Nanobody substitutions against an HTH cro/C1-type domain-containing protein

The nanobody covers a mostly helical surface of its target, an HTH cro/C1-type domain-containing protein. The patch mixes nonpolar alanine, valine, leucine and isoleucine side chains with glutamines, a glutamate and some exposed backbone.

Target sequence: MITRPSYLDVFCRRLKQARQAKGLSQKQLGIAAGIDEFVASTRINRYEKGVHEANIQIAQHLATVLGVPLAYLYTEDDELAELMLIFLVLAKPGRGEVMNVARRQRSE

Starting nanobody sequence: QVQLVESGGGLVQAGGSLRLSCAASGRTSSIYAMGWYRQAPGKQRELVAAITSDGGTKYGDFVKGRFTISRGNAKNTVYLQMNSLSVEDTAVYYCAAITFDYGLDLAEHPILYHYWGQGTQVTVSS

Folding the sequences together gives this model.
């Protein structure tokens, strides 16, 4: 019996969440990512269900269409993934403030 | 997990009113804010209104005082009262929830909402 790796479970969850947030159907996402229109919906559904694993090039196309970093799709730490999204939507002054605060912290 | 179920959509004449409801169930104690987004065909999903657990509210610019978001008493339910509806308000309306306090300034970024409902259609006839 083959169990799914934890990174695949993370990918499935984050792919679906980002697609829903962008307001794309599975078909629309697949077409935008370069998948043939006649199989786009099925292919994206299989990626979201973990039946098929997207290779890294397909994952990059999906991330680009969804407007998220490729790394976000694979980030297991929910808090770090959230920080990526916050940073993504911040303007330069806000990003600078985040970096200033982060750089002043001490490791334990 | 959290599940969101919308209700109250339908067909209404221009100038009319409609009230949408969204009920949250599951691990609802983690919800900081709930809100409404809408999406018309071929358009991007846009913020209609959001409300935090402490009662702060934010509205999309197009609302212009016509809509009011409110929270049920101790229930995990939010309402959207929509008045003075026009054809431009025709869309699928989605309930969404945030589990962390981002402040209302970030409520307009749909990528930050962790949970989404399946949507309810609102159609405004001329």
């Amino acid at each position: 019996m083959i169990t799914r790796p934890s990174y695949l479970d993370v990918f499935c969850r984050r792919l679906k969440q980002a697609r829903q947030a962008k307001g794309l159907s599975q078909k629309q996402l697949g077409i935008a990512a370069g998948i043939d229109e006649f199989v786009a919906s099925t292919r994206i559904n299989r990626y979201e269900k973990g039946v098929h694993e997207a290779n890294i090039q397909i994952a990059q196309h999906l991330a680009t269409v969804l407007g998220v970093p490729l790394a976000y799709l694979y980030t297991e730490d929910d808090e770090l993934a959230e920080l990526m999204l916050i940073f993504l939507v911040l303007a330069k002054p806000g990003r600078g403030e985040v970096m200033n605060v982060a750089r002043r912290q001490r490791s334990e | 997990q959290v599940q969101l179920v919308e209700s109250g959509g339908g067909l209404v004449q221009a100038g009319g009113s409609l009230r949408l409801s969204c009920a949250a169930s599951g691990r609802t104690s983690s919800i900081y804010a709930m809100g409404w987004y809408r999406q018309a065909p071929g358009k991007q999903r846009e913020l209609v209104a959001a409300i935090t657990s402490d009662g702060g509210t934010k509205y999309g610019d197009f609302v212009k005082g016509r809509f009011t978001i409110s929270r049920g008493n101790a229930k995990n339910t939010v309402y959207l009262q929509m008045n003075s509806l026009s054809v431009e308000d025709t869309a699928v309306y989605y309930c969404a929830a945030i589990t962390f306090d981002y402040g209302l300034d970030l409520a307009e970024h749909p990528i930050l909402y962790h949970y989404w409902g399946q949507g309810t259609q609102v159609t405004v006839s001329s």

Residues are numbered sequentially along each chain, with no antibody scheme. At the start, the binder's framework residues Gln39 and Arg45 hydrogen-bond to the backbone of target Gly23 and Gln20, respectively, and its Trp116 rests against target Ala21. From CDR3, the binder's third recognition loop, Phe100, Tyr102, His109, Ile111 and Leu112 together cover target Ala18, Val68, Glu82, Leu85, Ile86 and Val89.

Every structure and change in binding described here is computed rather than measured. Each variant makes one substitution in the reference, the best design so far, which is initially the starting nanobody.

1. Would changing proline 110 to asparagine, in CDR3, let the variant outcompete the reference? Result: No, it is predicted to lose. Pro110 only grazes target Ala21, and with asparagine the binder cannot be placed confidently. Proline restricts the backbone, so its value may lie in shaping the loop.

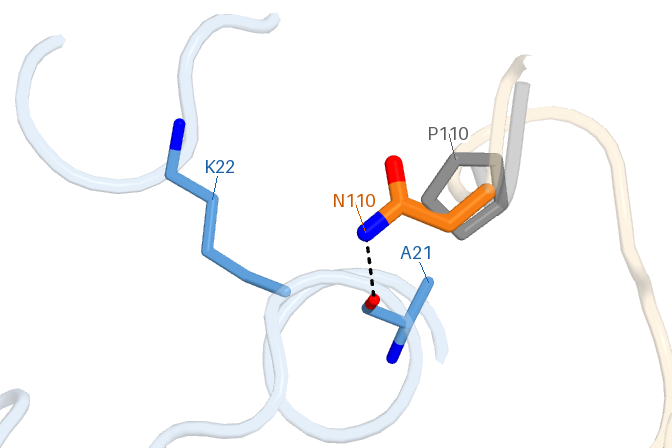
Proline 110 (gray) to asparagine (orange), with target Ala21 and Lys22 in blue. Here and below, any dashes link polar atoms that lie close in one sampled model; some don't hold up in repeat predictions, and the text doesn't count them.

2. Would isoleucine 111 to valine, in CDR3, compromise the binder's hold? Result: Yes, the predicted hold is far weaker. Ile111 nestles against target Ala18, Val68 and Leu85, whereas the valine variant has no reliable modelled position. Valine is just one carbon smaller, which suggests that this nonpolar cluster needs isoleucine's full reach.

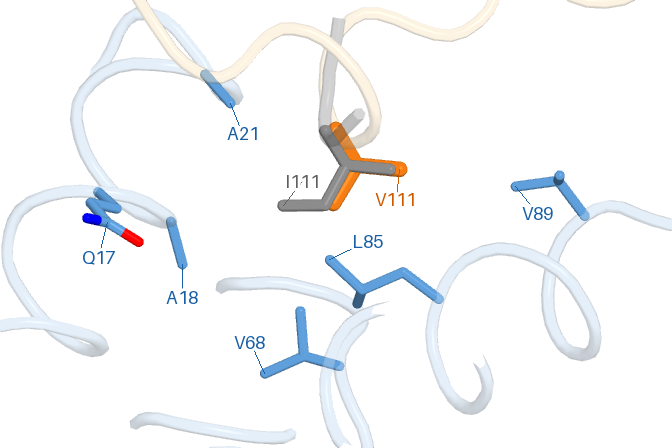
Isoleucine 111 to valine, among target residues including Ala18, Val68 and Leu85.

3. Is tyrosine 113 to threonine, in CDR3, a substitution you would regret ordering? Result: Not really; predicted binding is about the same, and the reference stays. Both residues only brush target Gln17, so the aromatic ring appears dispensable.

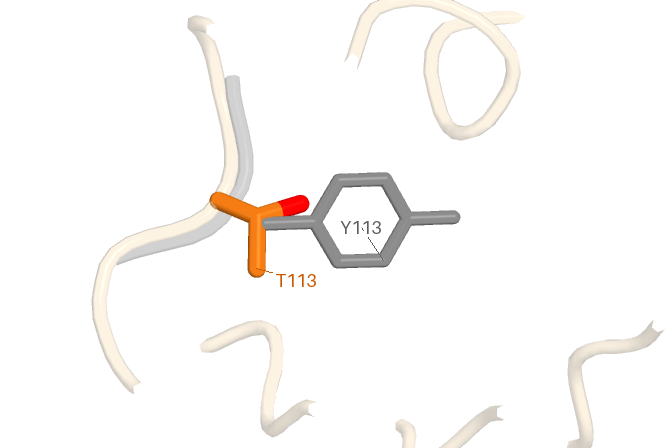
Tyrosine 113 to threonine, with no target residue near enough to show.

4. Would a variant changing proline 110 to arginine beat the reference to the target? Result: No, it is expected to fall behind. Arginine makes fuller contact with target Ala21 than proline does, but brings a positive charge near target Lys22. Repulsion may contribute, although the loss of proline's rigidity would account for both this result and that of asparagine.

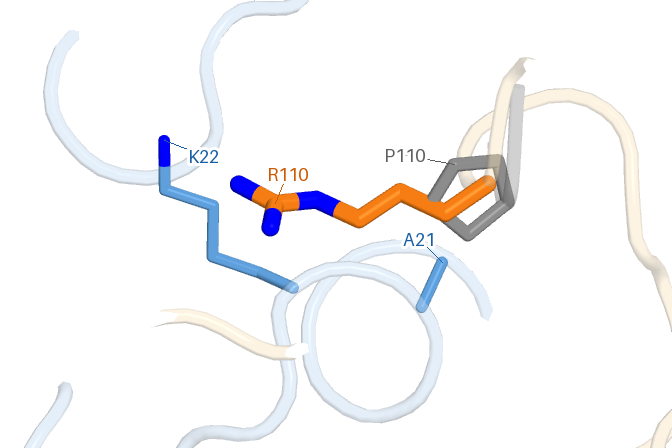
Proline 110 to arginine, beside target Ala21 and Lys22.

5. Would alanine 107 to leucine, in CDR3, loosen the binder's grip? Result: Unlikely; the modelled grip tightens, and this variant becomes the reference. Neither residue keeps a steady contact with the target, so the contacts do not explain the gain.

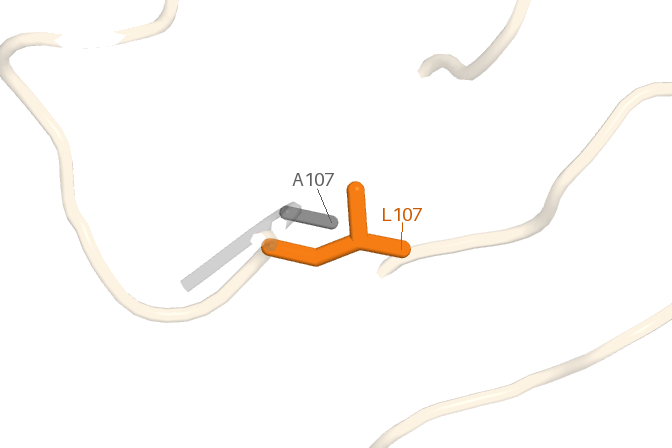
Alanine 107 to leucine, with no target residue close enough to draw.

6. Would you regret ordering phenylalanine 100 to methionine, in CDR3? Result: Not really; computed binding hardly moves, and the reference keeps phenylalanine. Both side chains lie against target Glu82, suggesting that a flexible nonpolar chain can stand in for the ring.

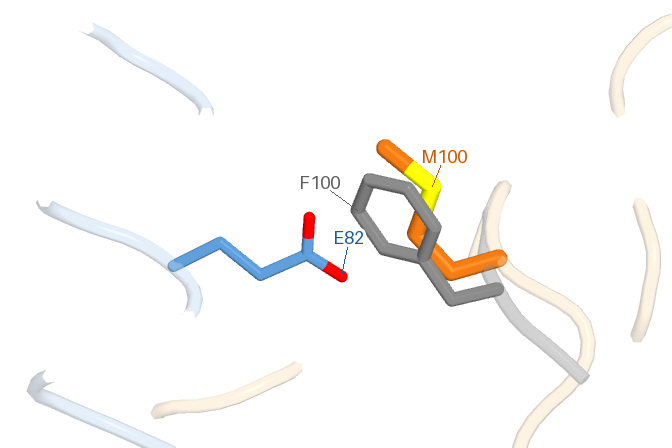
Phenylalanine 100 to methionine, next to target Glu82.

7. Would tyrosine 32 to lysine, in the CDR1 loop, give the variant an edge over the reference? Result: Yes, it is predicted to win, and Lys32 is carried forward. Position 32 has no lasting target contact before or after. Elsewhere, binder Trp116 now also rests against target Gln20, so the benefit may be indirect.

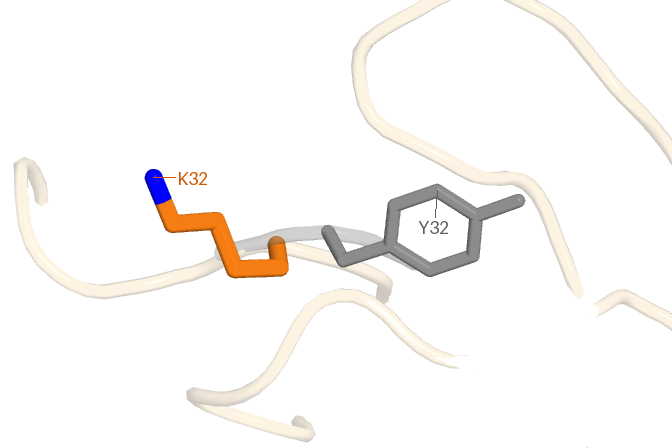
Tyrosine 32 to lysine, with no target residue within drawing range.

8. Would tyrosine 113 to arginine weaken the hold on the target? Result: Yes, the predicted loss is large. Tyrosine's light touch on target Gln17 gives way to a complex too uncertain to interpret. Since threonine is tolerated, arginine's length or charge is a likelier cause than the missing ring.

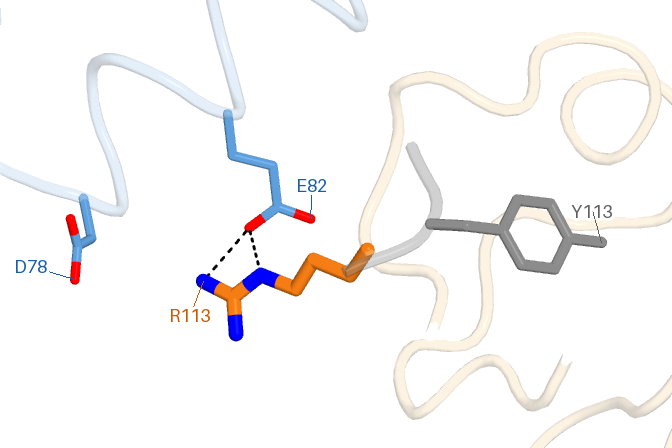
Tyrosine 113 to arginine, shown with target Asp78 and Glu82.

9. Is phenylalanine 100 to tyrosine an order you would regret? Result: Not really; binding is expected to stay level, and the reference is unchanged. Tyrosine leans on target Glu82 as phenylalanine does, and its added hydroxyl finds no evident partner.

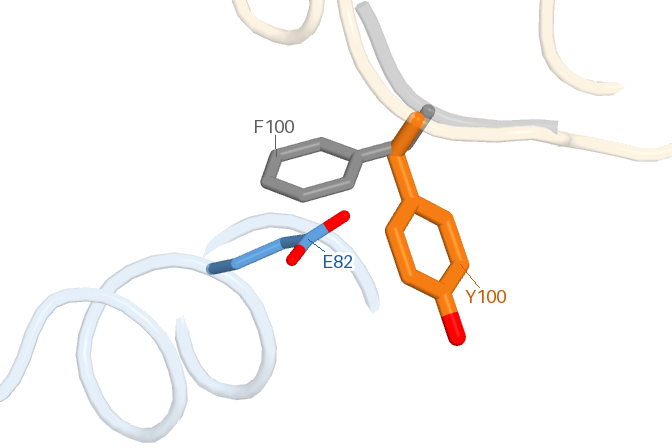
Phenylalanine 100 to tyrosine, alongside target Glu82.

10. Would changing tyrosine 113 to asparagine produce a stronger competitor than the reference? Result: No, predicted binding is worse. A faint contact with target Gln17 becomes a backbone hydrogen bond, so the contacts do not account for the loss. An added hydrogen bond need not improve the interface as a whole.

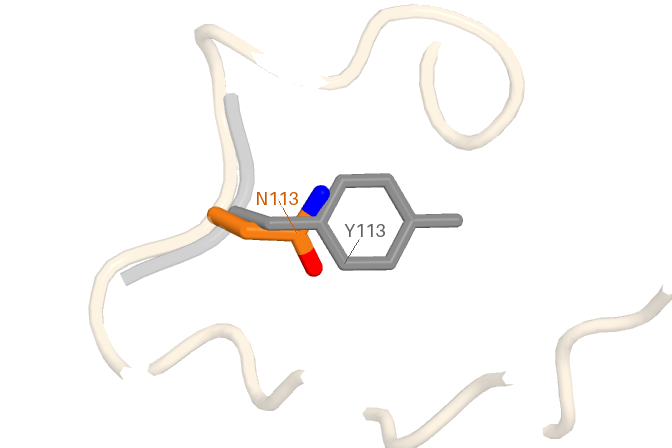
Tyrosine 113 to asparagine, with no target residue near enough to appear.

11. Would leucine 112 to aspartate, in CDR3, compromise the hold? Result: Yes, the computed hold weakens sharply. Leu112 sits against target Leu85 and Ile86, while the aspartate variant finds no convincing placement. Burying a charge against these nonpolar side chains would probably be costly, as would losing leucine's fit.

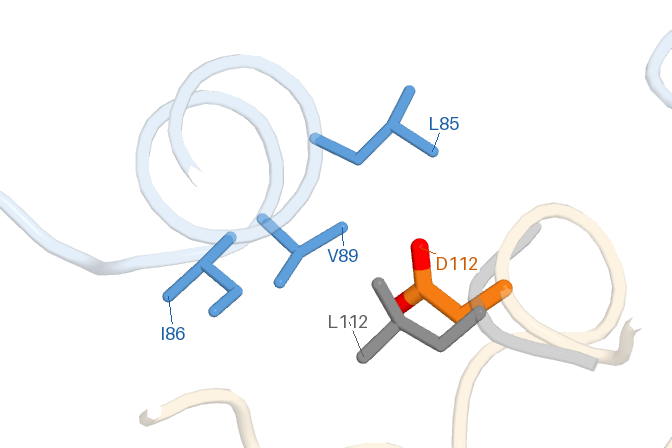
Leucine 112 to aspartate, overlaid on the reference's pose, with target Leu85, Ile86 and Val89.

12. Would you be sorry to have ordered tyrosine 102 to arginine, in CDR3? Result: Probably; modelled binding gets worse. Tyr102 hydrogen-bonds to target Glu82 and presses against both it and Ile86. Arginine replaces these contacts with a salt bridge to Glu82, while binder Phe100 gains contact with target Glu79. The charge pair may not repay the cost of accommodating a long, charged side chain here.

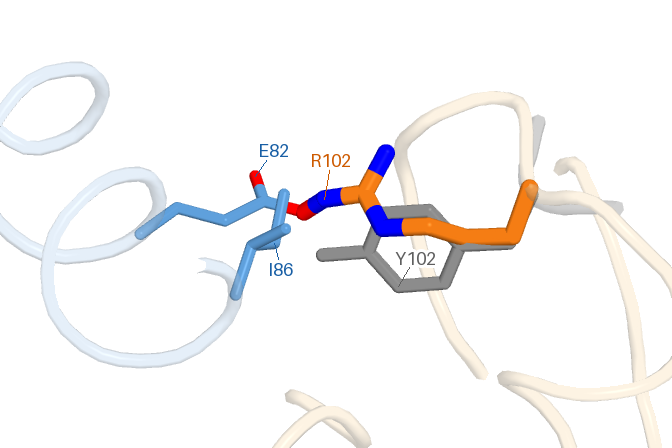
Tyrosine 102 to arginine, near target Glu82 and Ile86.

13. Would leucine 106 to tyrosine, in CDR3, help the variant outcompete the reference? Result: No, it is predicted to lose by a wide margin. Leucine only skims target Val89 and Leu90, whereas tyrosine lies firmly against both. The extra contact does not explain the drop, though fitting the larger ring might disturb the loop.

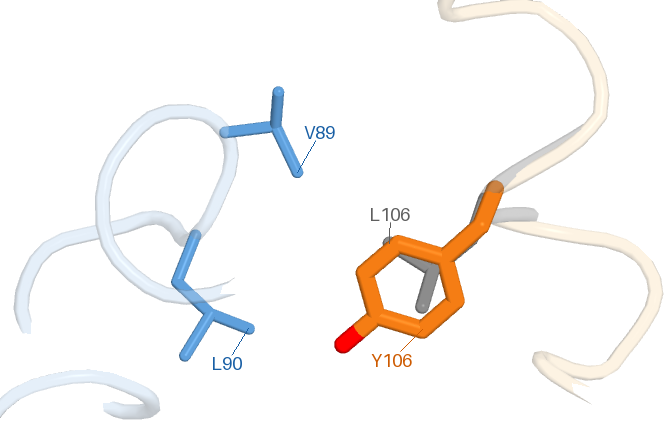
Leucine 106 to tyrosine, beside target Val89 and Leu90.

14. Would leucine 112 to tyrosine undermine the binder's grip? Result: Yes, the expected grip is much weaker. Leucine's contacts with target Leu85 and Ile86 give way to an uncertain binding arrangement. With both a small acid and a large aromatic faring badly, this spot seems to need leucine's shape as well as its nonpolar character.

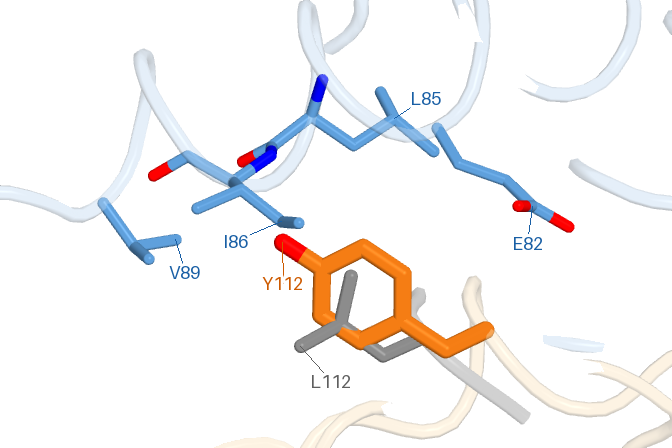
Leucine 112 to tyrosine, with target Glu82, Leu85, Ile86 and Val89.

15. Is tyrosine 102 to threonine something you would regret ordering? Result: No, it improves predicted binding, and Thr102 joins the reference. Threonine gives up tyrosine's contacts with target Glu82 and Ile86 and makes no steady ones of its own. However, binder Phe100 now reaches target Ile86, and binder Ile111 gains a backbone hydrogen bond to target Gln17. A short side chain may let the loop settle in a way that tyrosine and arginine do not.

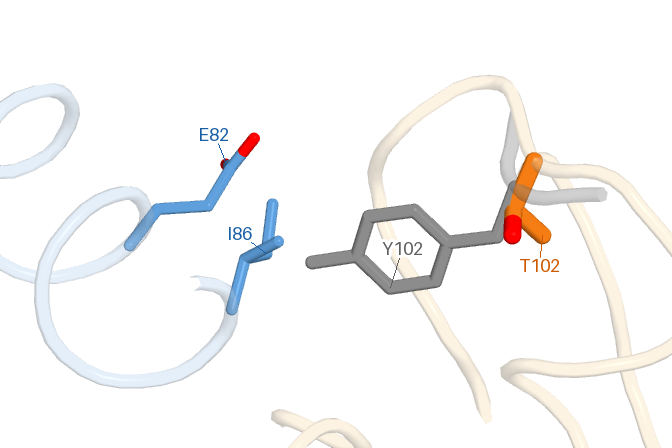
Tyrosine 102 to threonine, shown with target Glu82 and Ile86.

16. Would aspartate 54 to glycine, in the CDR2 loop, put the variant ahead of the reference? Result: Plausibly not; they are predicted to be evenly matched, and aspartate stays. Neither residue engages the target consistently, which fits a position with little role in the interface.

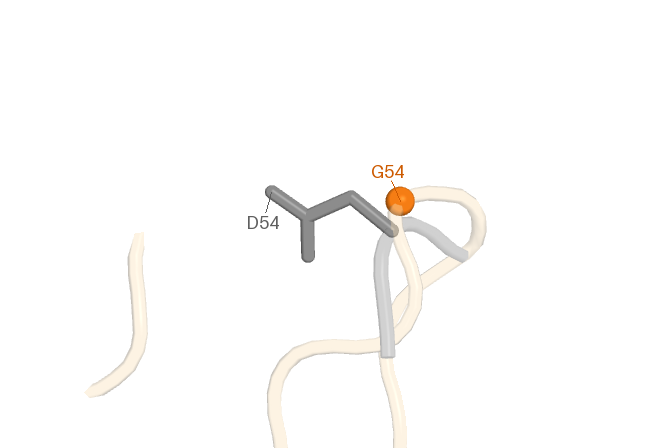
Aspartate 54 to glycine, with no target residue close enough to show.

17. Would phenylalanine 100 to histidine compromise the hold on the target? Result: Yes, the modelled hold is far poorer. In this reference, Phe100 covers target Glu82 and Ile86. Histidine merely grazes Glu82, and the backbone hydrogen bond between binder Ile111 and target Gln17 disappears. Histidine may be too small and polar, given that methionine and tyrosine are tolerated, albeit in earlier references.

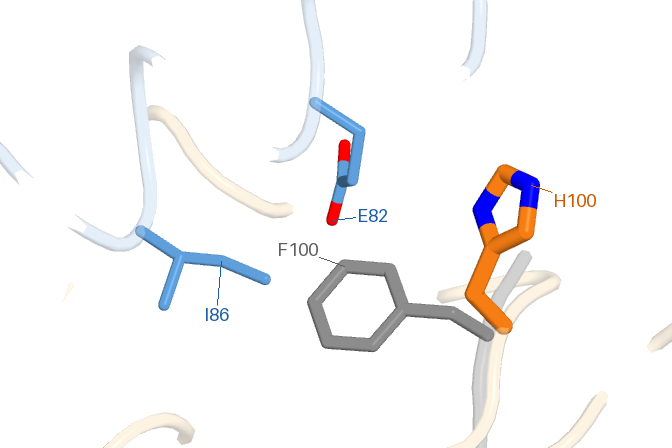
Phenylalanine 100 to histidine, near target Glu82 and Ile86.

18. Would changing histidine 114 to isoleucine, in CDR3, let the variant outcompete the reference? Result: Yes, it is predicted to, and it becomes the reference. Histidine scarcely meets target Gln17, whereas isoleucine settles against it. The branched nonpolar side chain plausibly fits better along the carbon portion of that glutamine.

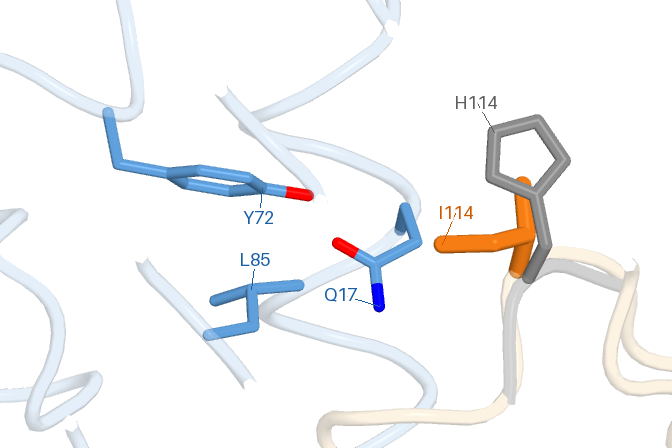
Histidine 114 to isoleucine, with target Gln17, Tyr72 and Leu85.

The best design overall is variant 18, which combines alanine 107 to leucine, tyrosine 32 to lysine, tyrosine 102 to threonine and histidine 114 to isoleucine. It is predicted to bind far better than the start, and its interface is modelled with confidence.

Final nanobody sequence: QVQLVESGGGLVQAGGSLRLSCAASGRTSSIKAMGWYRQAPGKQRELVAAITSDGGTKYGDFVKGRFTISRGNAKNTVYLQMNSLSVEDTAVYYCAAITFDTGLDLLEHPILYIYWGQGTQVTVSS

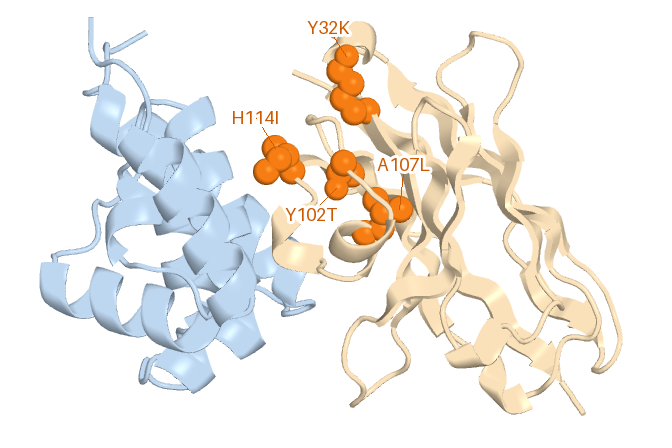
The whole final complex, with the target pale blue, the binder pale orange and the side chains that differ from the start as orange spheres.

Against this target, the predictions favor a closely fitted, largely nonpolar CDR3. On the binder, that means isoleucine at 111 for target Ala18, Val68 and Leu85, leucine at 112 for target Leu85 and Ile86, and a sizeable hydrophobic residue such as phenylalanine at 100 for target Glu82 and Ile86. Target Gln17 is met by isoleucine at binder position 114 and by backbone hydrogen bonds with binder Ile111 and Tyr113. The binder's Gln39, Arg45 and Trp116 together cover target Gly23, Gln20 and Ala21, and its His109 covers target Val89, though no variant tests these positions.

Elsewhere on the binder, the predictions favor proline at 110, a short threonine at 102, and tyrosine or threonine at 113, along with Leu107 and Lys32, which help without steady target contact. They argue against shortening Ile111, placing aspartate or tyrosine at 112, and introducing histidine at 100, arginine at 102, tyrosine at 106, or arginine or asparagine at 110 or 113.